Researcher: The target is a Cro/CI family transcriptional regulator from Alphaproteobacteria, and the design is an 88-residue minibinder.

Target sequence: MDESRVHPIDVHVGSRVRMRRKFMGISQQVLGDSIGLTFQQVQKYERGSNRISASKLWHIGQVLKVPIDYFFDGFAGGEDPQDAPGGTEAAINAFLTTSEGIELAEVFPKVSGPKLRRKVLDLVKALADDAET

Starting binder sequence: SLTPDERAVVARAPHLLRITRILLRALRKEFRATRPGSRRSRRIRGLIRMVAYYLRRLERAYRQGDDAAFGASFREQLDTAVARDRAN

Here is the predicted structure of the unmutated complex.
């Protein structure tokens, strides 16, 4: 059987948990305490290396104040990658699970003014496009 | 005197510095993931050099309160990045 030990949906769900937890400013320890788990168990959930049971995912949603479908938003499983925006969305998700991504998400709204935000976006896009060859 | 665009840049200088530092860190991470000696490795190294150069100029201008130098350095970074992208 050519079956992965880590399923793509478990990785996606885990990344959504991490993203929402960080958005709320709580540690893995605090989340773990709220749901009866160690921080090491939370870490495994967030990496997707430990599957989250439906009952536990419901509890996480209550603590993180999101509906359960939040954790599945943006998962393009079963769609043709060529026709889906999954490449861009997957890149955004991968970025937002990094410390750099979270830091950027925190600071970018503080660059007020649509004209200046456009210039910052143009810089980022030029750097990204140059790197993609 | 500063243009309105330059004033907007200077007014957000701490945030723009933080963003530039984040970008440099991300580029360095990307560089470590590339195959040594590849075309991608050389291109990312060039981007690191460019962003690091402008970051030092932005930091100096900010420490010195040199608003004109800060605005010019930010504009030059964008222009250089766009020109470099077009050349590829």
């Amino acid at each position: 059987m050519d079956e992965s030990r880590v399923h793509p949906i478990d990785v996606h769900v885990g990344s959504r948990v991490r993203m929402r937890r960080k958005f709320m400013g709580i540690s893995q320890q605090v989340l773990g305490d709220s749901i009866g788990l160690t921080f090491q168990q939370v870490q495994k959930y967030e990496r997707g290396s430990n599957r989250i049971s439906a009952s536990k995912l419901w509890h996480i949603g209550q603590v993180l104040k999101v509906p359960i479908d939040y954790f599945f938003d943006g998962f393009a499983g079963g769609e043709d990658p060529q026709d889906a925006p999954g490449g861009t969305e997957a890149a955004i998700n991968a970025f937002l699970t990094t410390s750099e991504g979270i830091e950027l998400a925190e600071v970018f709204p503080k660059v007020s003014g649509p004209k200046l935000r456009r210039k910052v976006l143009d810089l980022v896009k030029a750097l990204a496009d140059d790197a993609e060859t | 005197s500063l243009t309105p665009d330059e004033r907007a840049v200077v007014a957000r200088a701490p945030h723009l510095l933080r963003i530039t530092r984040i970008l440099l860190r991300a580029l360095r991470k990307e560089f470590r993931a590339t195959r040594p000696g590849s075309r991608r490795s050389r291109r990312i190294r060039g981007l690191i050099r460019m962003v690091a150069y402008y970051l030092r100029r932005l930091e100096r201008a900010y420490r010195q309160g040199d608003d004109a130098a800060f605005g010019a350095s930010f504009r030059e970074q964008l222009d250089t990045a766009v020109a470099r992208d077009r050349a590829n």

How does the binder sit on the target?

Modeller: Every structure and outcome here is a computational prediction, not a measurement. The binder has three helices. On helix 1, L16, I19 and L23 cover a hydrophobic patch that includes target L104, V107, L116, V120 and L123, with charged residues on either side. Helix 2 meets the end of the target chain, around L127, D130 and A131. Helix 3 lies along the target from L116 to D130. Each mutant is compared with the parent, meaning the best design up to that point.

Researcher: What does D5T do?

Modeller: Predicted binding is much weaker. Binder D5, near the start of helix 1, rests against target K115 and forms salt bridges with it and K119. Threonine is uncharged, so losing that attraction is a plausible cause, though the mutant cannot be placed reliably on the target. D5 stays.

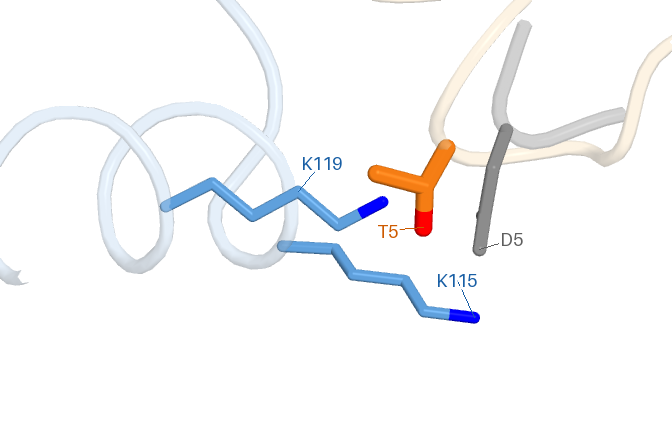
D5T is overlaid on the parent's pose near target K115 and K119, with the old side chain gray, the new one orange and target residues blue. Here and below, any dashes link polar atoms that lie close in one sampled model; some don't hold up in repeat predictions, and the text doesn't count them.

Researcher: And R43Y, on helix 2?

Modeller: It ranks far lower and is set aside. Binder R43 forms a salt bridge with target D130 and a hydrogen bond to its backbone. The mutant has no dependable binding mode, but tyrosine cannot supply the positive charge that probably suits this acidic stretch.

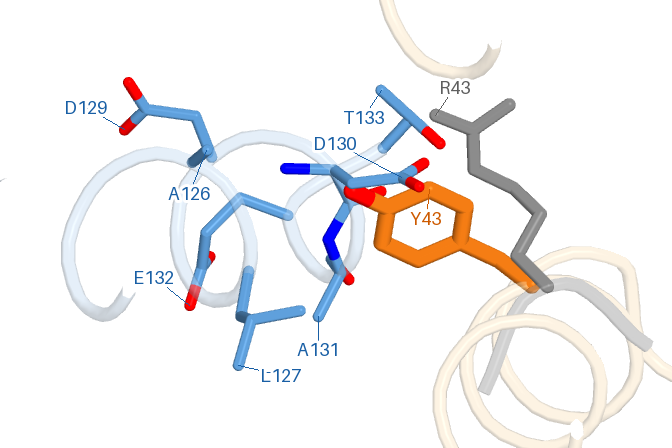
R43Y is laid onto the parent's pose beside target D129, D130, A131 and T133.

Researcher: How does R12K+L78V fare?

Modeller: This mutant ranks higher and becomes the parent. On helix 1, R12 hydrogen-bonds to target S112 and lies against L116, whereas K12 keeps only the L116 contact. On helix 3, L78 presses against target K119, D122 and L123, which the shorter valine merely grazes.

Elsewhere, binder A26 meets target E100, and binder R40 trades its hydrogen bond to the target A131 backbone for a salt bridge with D129. Binder D5 loses its bridge to target K119, and binder I19 leaves target F108. These mixed changes don't clearly explain the gain, and neither mutation can take the credit alone.

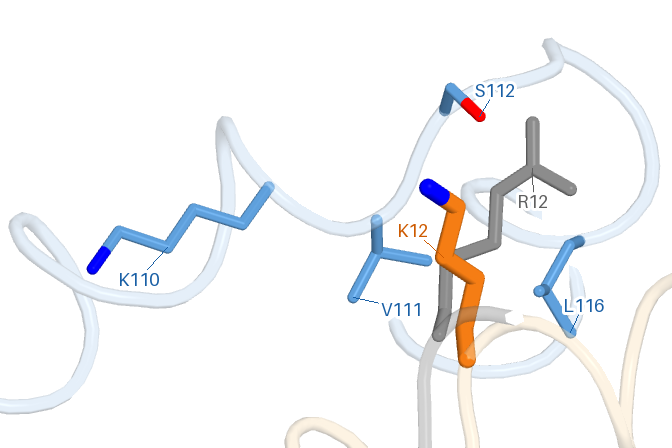
R12K is shown with target K110, V111, S112 and L116.

Researcher: What about E30L?

Modeller: It is predicted to stabilize the complex and is carried forward. Binder E30, on helix 1, puts a negative charge near target D129. Leucine only brushes target A131, so relief of repulsion seems a likelier reason than new packing. Binder K12 also gains a hydrogen bond to target S112, and binder R43 pairs with target D130. Binder R40 returns from target D129 to the A131 backbone, while binder L47 loses contact with target L127.

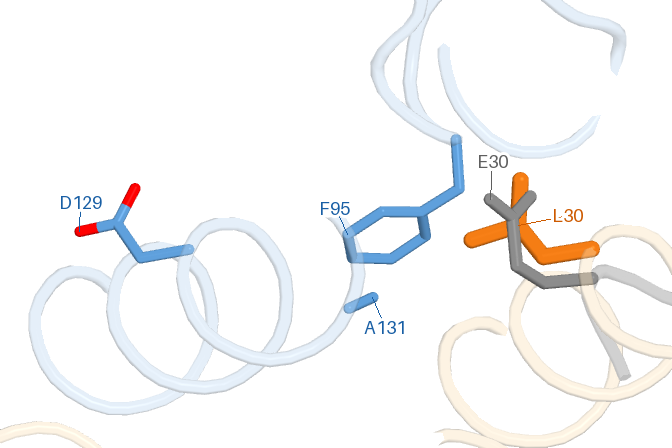
E30L appears with target F95, D129 and A131.

Researcher: What happens with R40L?

Modeller: Predicted binding becomes far weaker, so R40 stays. This helix 2 arginine hydrogen-bonds to the backbone of target A131. A leucine side chain offers neither a hydrogen bond donor nor a charge, and the mutant's position on the target is uncertain.

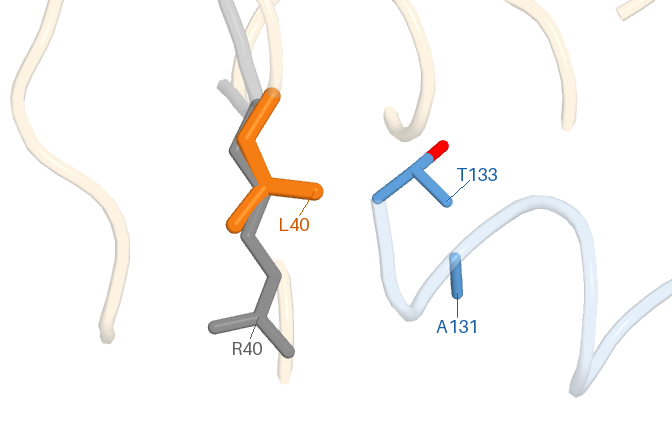
R40L is shown beside target A131 and T133.

Researcher: And L30F+R40A?

Modeller: The pair ranks far lower, and neither mutation is kept. Binder L30 and R40 both reach target A131, if only lightly for leucine, but F30 and A40 make no consistent contact. Binder A26 also leaves target E100. Binder R43 gains hydrogen bonds to target T133 and the D130 backbone, evidently without compensating. Either mutation, or both, could be responsible.

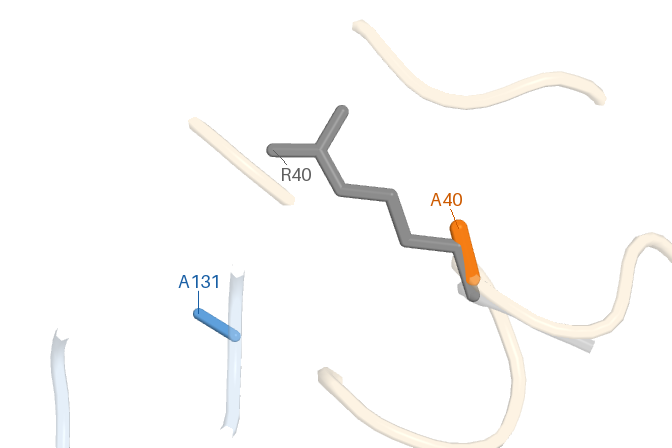
R40A is drawn with target A131.

Researcher: What does an aromatic residue do there, as in R40F?

Modeller: It is predicted to destabilize the complex greatly and is dropped. Phenylalanine has bulk, but its ring cannot replace arginine's hydrogen bond to the target A131 backbone. No trustworthy arrangement emerges for the mutant.

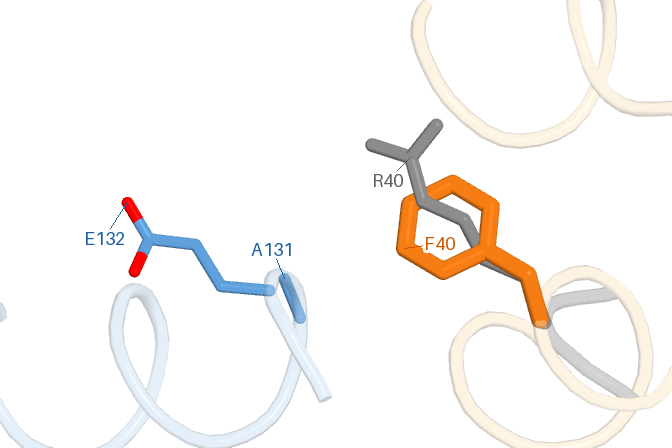
R40F appears next to target A131 and E132.

Researcher: And R40M?

Modeller: This too ranks far below the parent, with no reliable placement. Methionine is long and flexible like arginine, so shape alone seems insufficient. Nor is the bond to target A131 likely the whole explanation, since R12K+L78V loses it and still ranks higher. Every replacement at binder position 40 removes a positive charge near the target's acidic end, and I infer that this charge matters. R40 is retained.

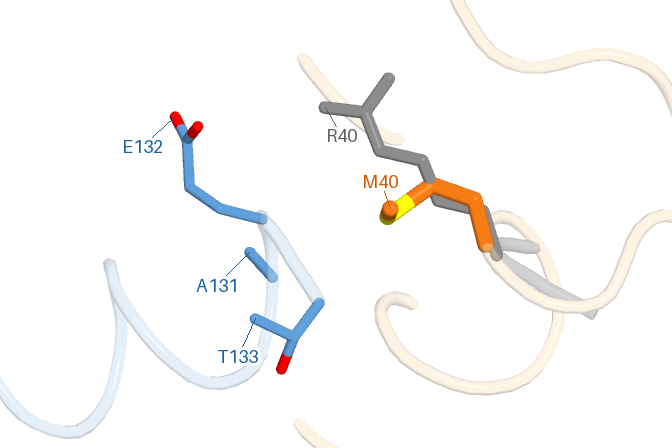
R40M is shown with target A131, E132 and T133.

Researcher: How about L23Y, on helix 1?

Modeller: Predicted binding is much weaker, and the parent stands. Binder L23 nestles against target L123, V124 and L127. Tyrosine's larger ring and polar hydroxyl probably fit that nonpolar surface poorly, although the mutant's structure is too uncertain to show how.

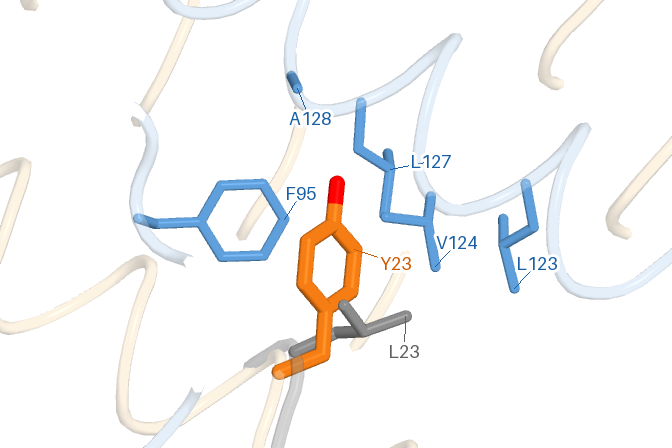
L23Y is overlaid on the parent's pose among target F95, L123, V124 and L127.

Researcher: What comes of K29R+V78L?

Modeller: It ranks lower, so K29 and V78 remain. On helix 1, K29 lies against target E100 and forms a salt bridge with it. R29 keeps the bridge and adds one to target D69, but loses the packing. Binder L78 restores close contact with target K119, D122 and L123. Binder D5 regains target K119, and binder R43 bonds to the target D130 backbone.

The added contacts don't account for the drop. Both comparisons involving position 78 favor the design with valine, but neither isolates it.

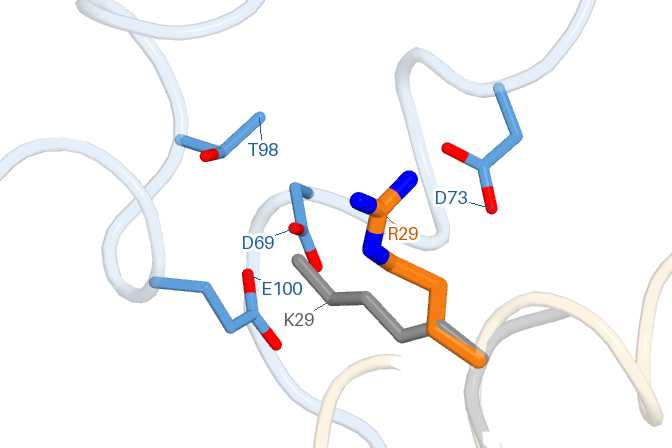
K29R is shown near target D69, D73, T98 and E100, with the parent laid onto the mutant's pose.

Researcher: And L47K?

Modeller: Predicted binding is essentially unchanged. Binder L47, on helix 2, sits against target D130 and A131. Lysine instead touches target L127, hydrogen-bonds to the backbones of L127 and A128, and forms a salt bridge with D129. Binder L27 also reaches target L127. However, binder R40 loses its bond to target A131, and binder R43 loses its bridge to target D130 and its contact with T133. The gains and losses may cancel, and L47 stays.

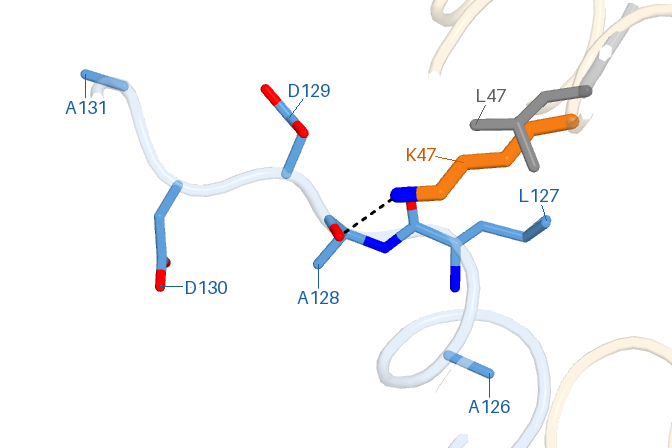
L47K appears alongside target residues A126 through A131.

Researcher: What does V51M change?

Modeller: The mutant ranks about level with the parent and is not adopted. Valine and methionine at this helix 2 position both lean on target L127, and the mutant also brings binder F74 against target L116. Either nonpolar side chain appears adequate.

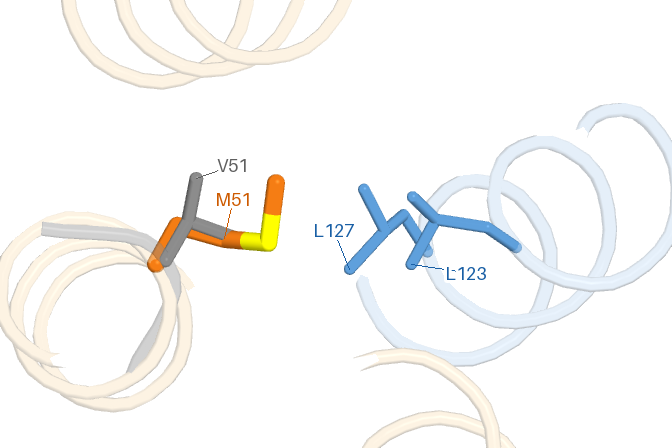
V51M is shown by target L123 and L127, with the parent laid onto the mutant's pose.

Researcher: How does I22K do?

Modeller: It is predicted to destabilize the complex severely, so I22 is kept. On helix 1, I22 lies against target E100 and E103. Lysine might seem a natural partner for glutamates, yet the mutant finds no convincing position. Glutamate also has a nonpolar stem, and the isoleucine may provide a close fit that a flexible, charged side chain cannot.

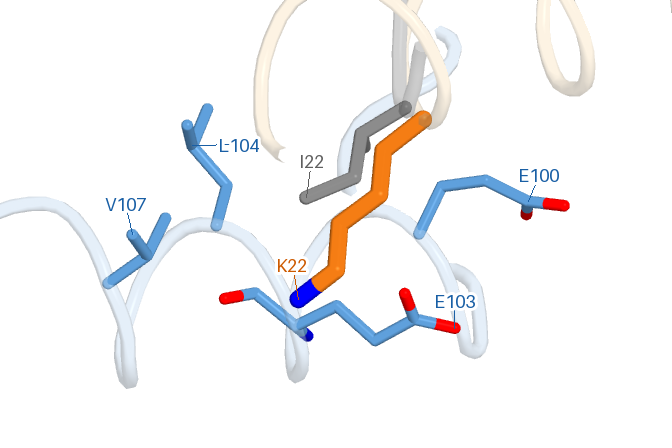
I22K is laid onto the parent's pose beside target E100, E103, L104 and V107.

Researcher: What about R43Y in the current parent?

Modeller: Again it ranks far lower and is discarded. Binder R43 forms a salt bridge with target D130 and touches T133, whereas tyrosine simply rests on D130. Binder R84 loses its own bridge to that aspartate, and binder L47 shifts from target D130 and A131 to L127. The same result in both backgrounds suggests that position 43 needs charge as well as contact.

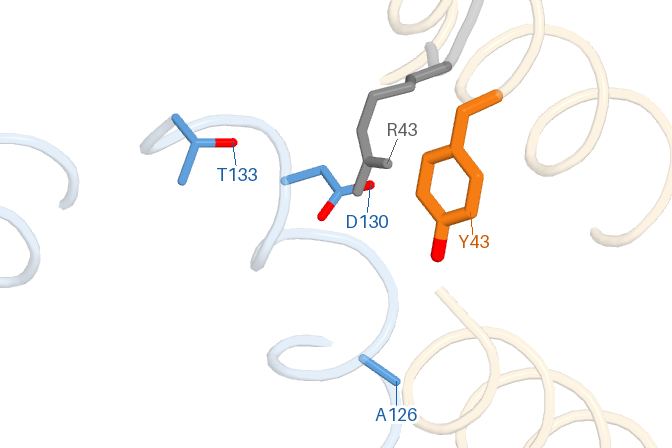
R43Y is drawn with target A126, D130 and T133.

Researcher: And F74I, on helix 3?

Modeller: Predicted binding is far weaker, so F74 remains. It only skims target L116, K119 and V120, and the mutant has no well-defined placement. Such light contacts don't explain so large a loss. The ring might support the binder's own helical packing, but that is conjecture.

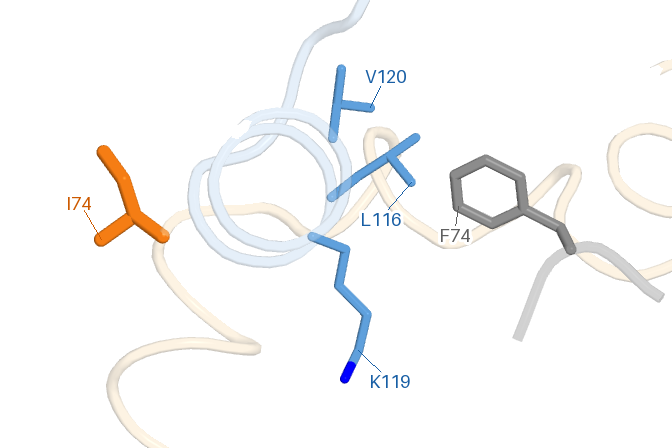
F74I is overlaid on the parent's pose near target L116, K119 and V120.

Researcher: What is the result for I22T+M50F?

Modeller: It ranks much lower, leaving the parent in place. Binder T22 keeps isoleucine's contacts with target E100 and E103, adds L104 and hydrogen-bonds to E103. On helix 2, F50 settles against target L127, which M50 hardly reaches. Binder R18 gains a salt bridge with target E103, but binder L23 loses target L127. Phenylalanine may displace L23, or threonine may be too polar or less suited to a helix. The pair cannot distinguish these possibilities.

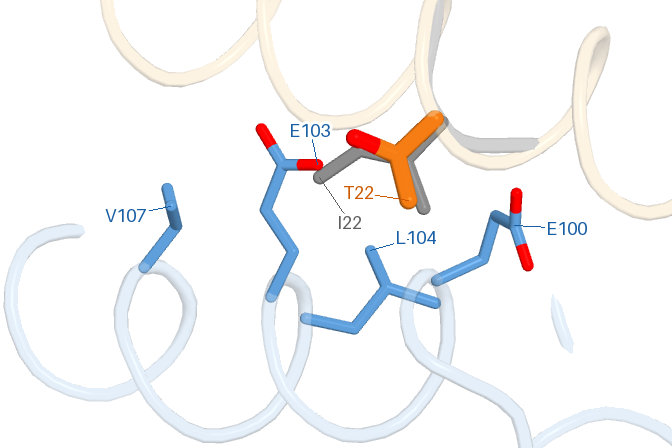
I22T is shown among target E100, E103, L104 and V107.

Researcher: And I22H+L47R?

Modeller: Together they are predicted to destabilize the complex markedly, and both are dropped. In the parent, binder I22 meets target E100 and E103, and binder L47 meets target D130 and A131. The mutant's contacts cannot be assigned with confidence. Since L47K is tolerated and I22K is not, position 22 is the likelier cause, but neither of these mutations appears alone.

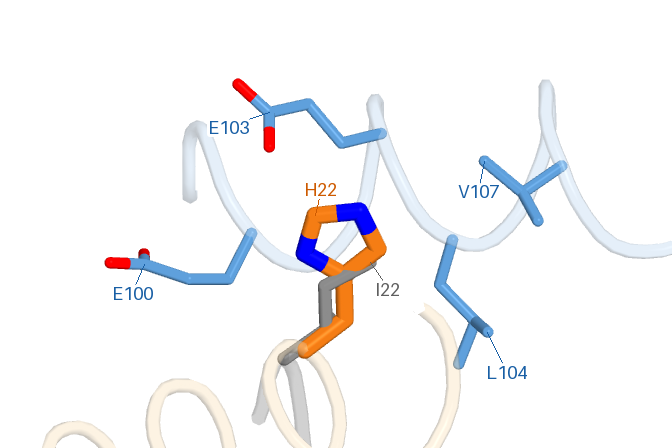
I22H appears with target E100, E103, L104 and V107.

Researcher: What does K12N do?

Modeller: Predicted binding is stronger, and this mutant becomes the parent. Binder K12 hydrogen-bonds to target S112 and touches L116. Asparagine keeps both interactions, adds a hydrogen bond to the S112 backbone and fits against V111. Its short amide side chain, which can donate and accept hydrogen bonds, may match this target loop better than lysine does. Binder F74 also closes onto target L116, while binder L16 loses target V111.

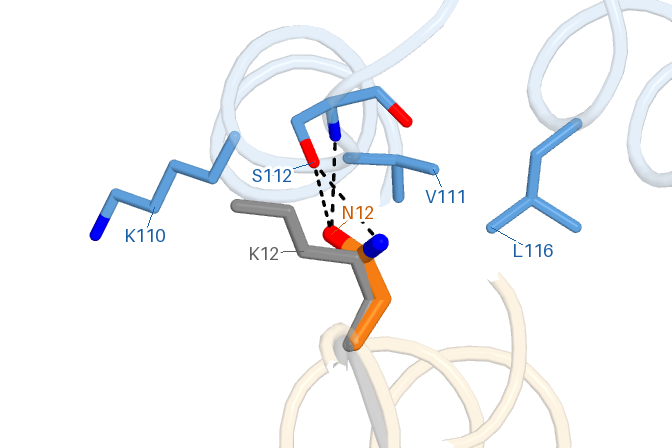
K12N is shown with target K110, V111, S112 and L116, with the parent laid onto the mutant's pose.

Researcher: And R35Y?

Modeller: It ranks about the same, so R35 stays. This position lies in a binder loop, where neither arginine nor tyrosine makes lasting contact with the target, which probably explains the indifference.

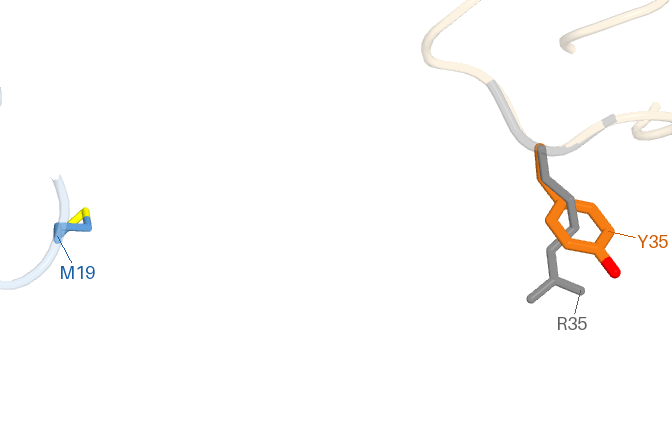
R35Y is drawn with target M19.

Researcher: Which design is best overall?

Modeller: The one carrying R12N+E30L+L78V relative to the start. It ranks far higher than the starting design, and its interface is predicted with confidence.

Final binder sequence: SLTPDERAVVANAPHLLRITRILLRALRKLFRATRPGSRRSRRIRGLIRMVAYYLRRLERAYRQGDDAAFGASFREQVDTAVARDRAN

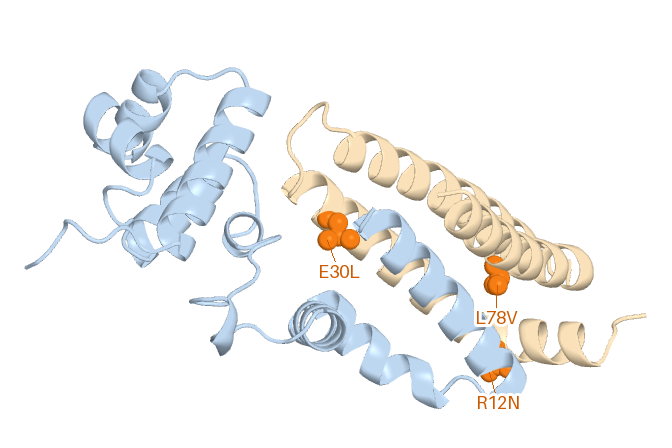
The whole final complex shows the target in pale blue and the binder in pale orange, with side chains that differ from the start as orange spheres.

Researcher: So what does this target want from a binder?

Modeller: The predictions favor a nonpolar center with matched charges around it. Binder L16, I19, L23 and V51 cover target L104, V107, L116, V120, L123, V124 and L127. Position 51 accepts methionine, but tyrosine at 23 is strongly disfavored. Isoleucine at 22 and phenylalanine at 74 are worth keeping, and valine at 78 features in the higher-ranked designs without being isolated.

At the edges, the predictions favor aspartate at binder position 5 facing target K115, and asparagine at 12 against the target's V111 and S112 loop. They also favor arginines at binder positions 40 and 43 by the target's acidic end, and an uncharged residue such as leucine at 30. Binder R18, R25, K29 and R84 add modelled salt bridges to target E106, E103, E100 and D130 respectively, though the need for those charges is untested.

For stronger predicted binding, avoid an acid at binder position 30, a lysine at 22, and uncharged replacements at 5, 40 or 43. Also avoid judging a mutation by its new contacts alone, because a local gain can come with losses at neighboring positions.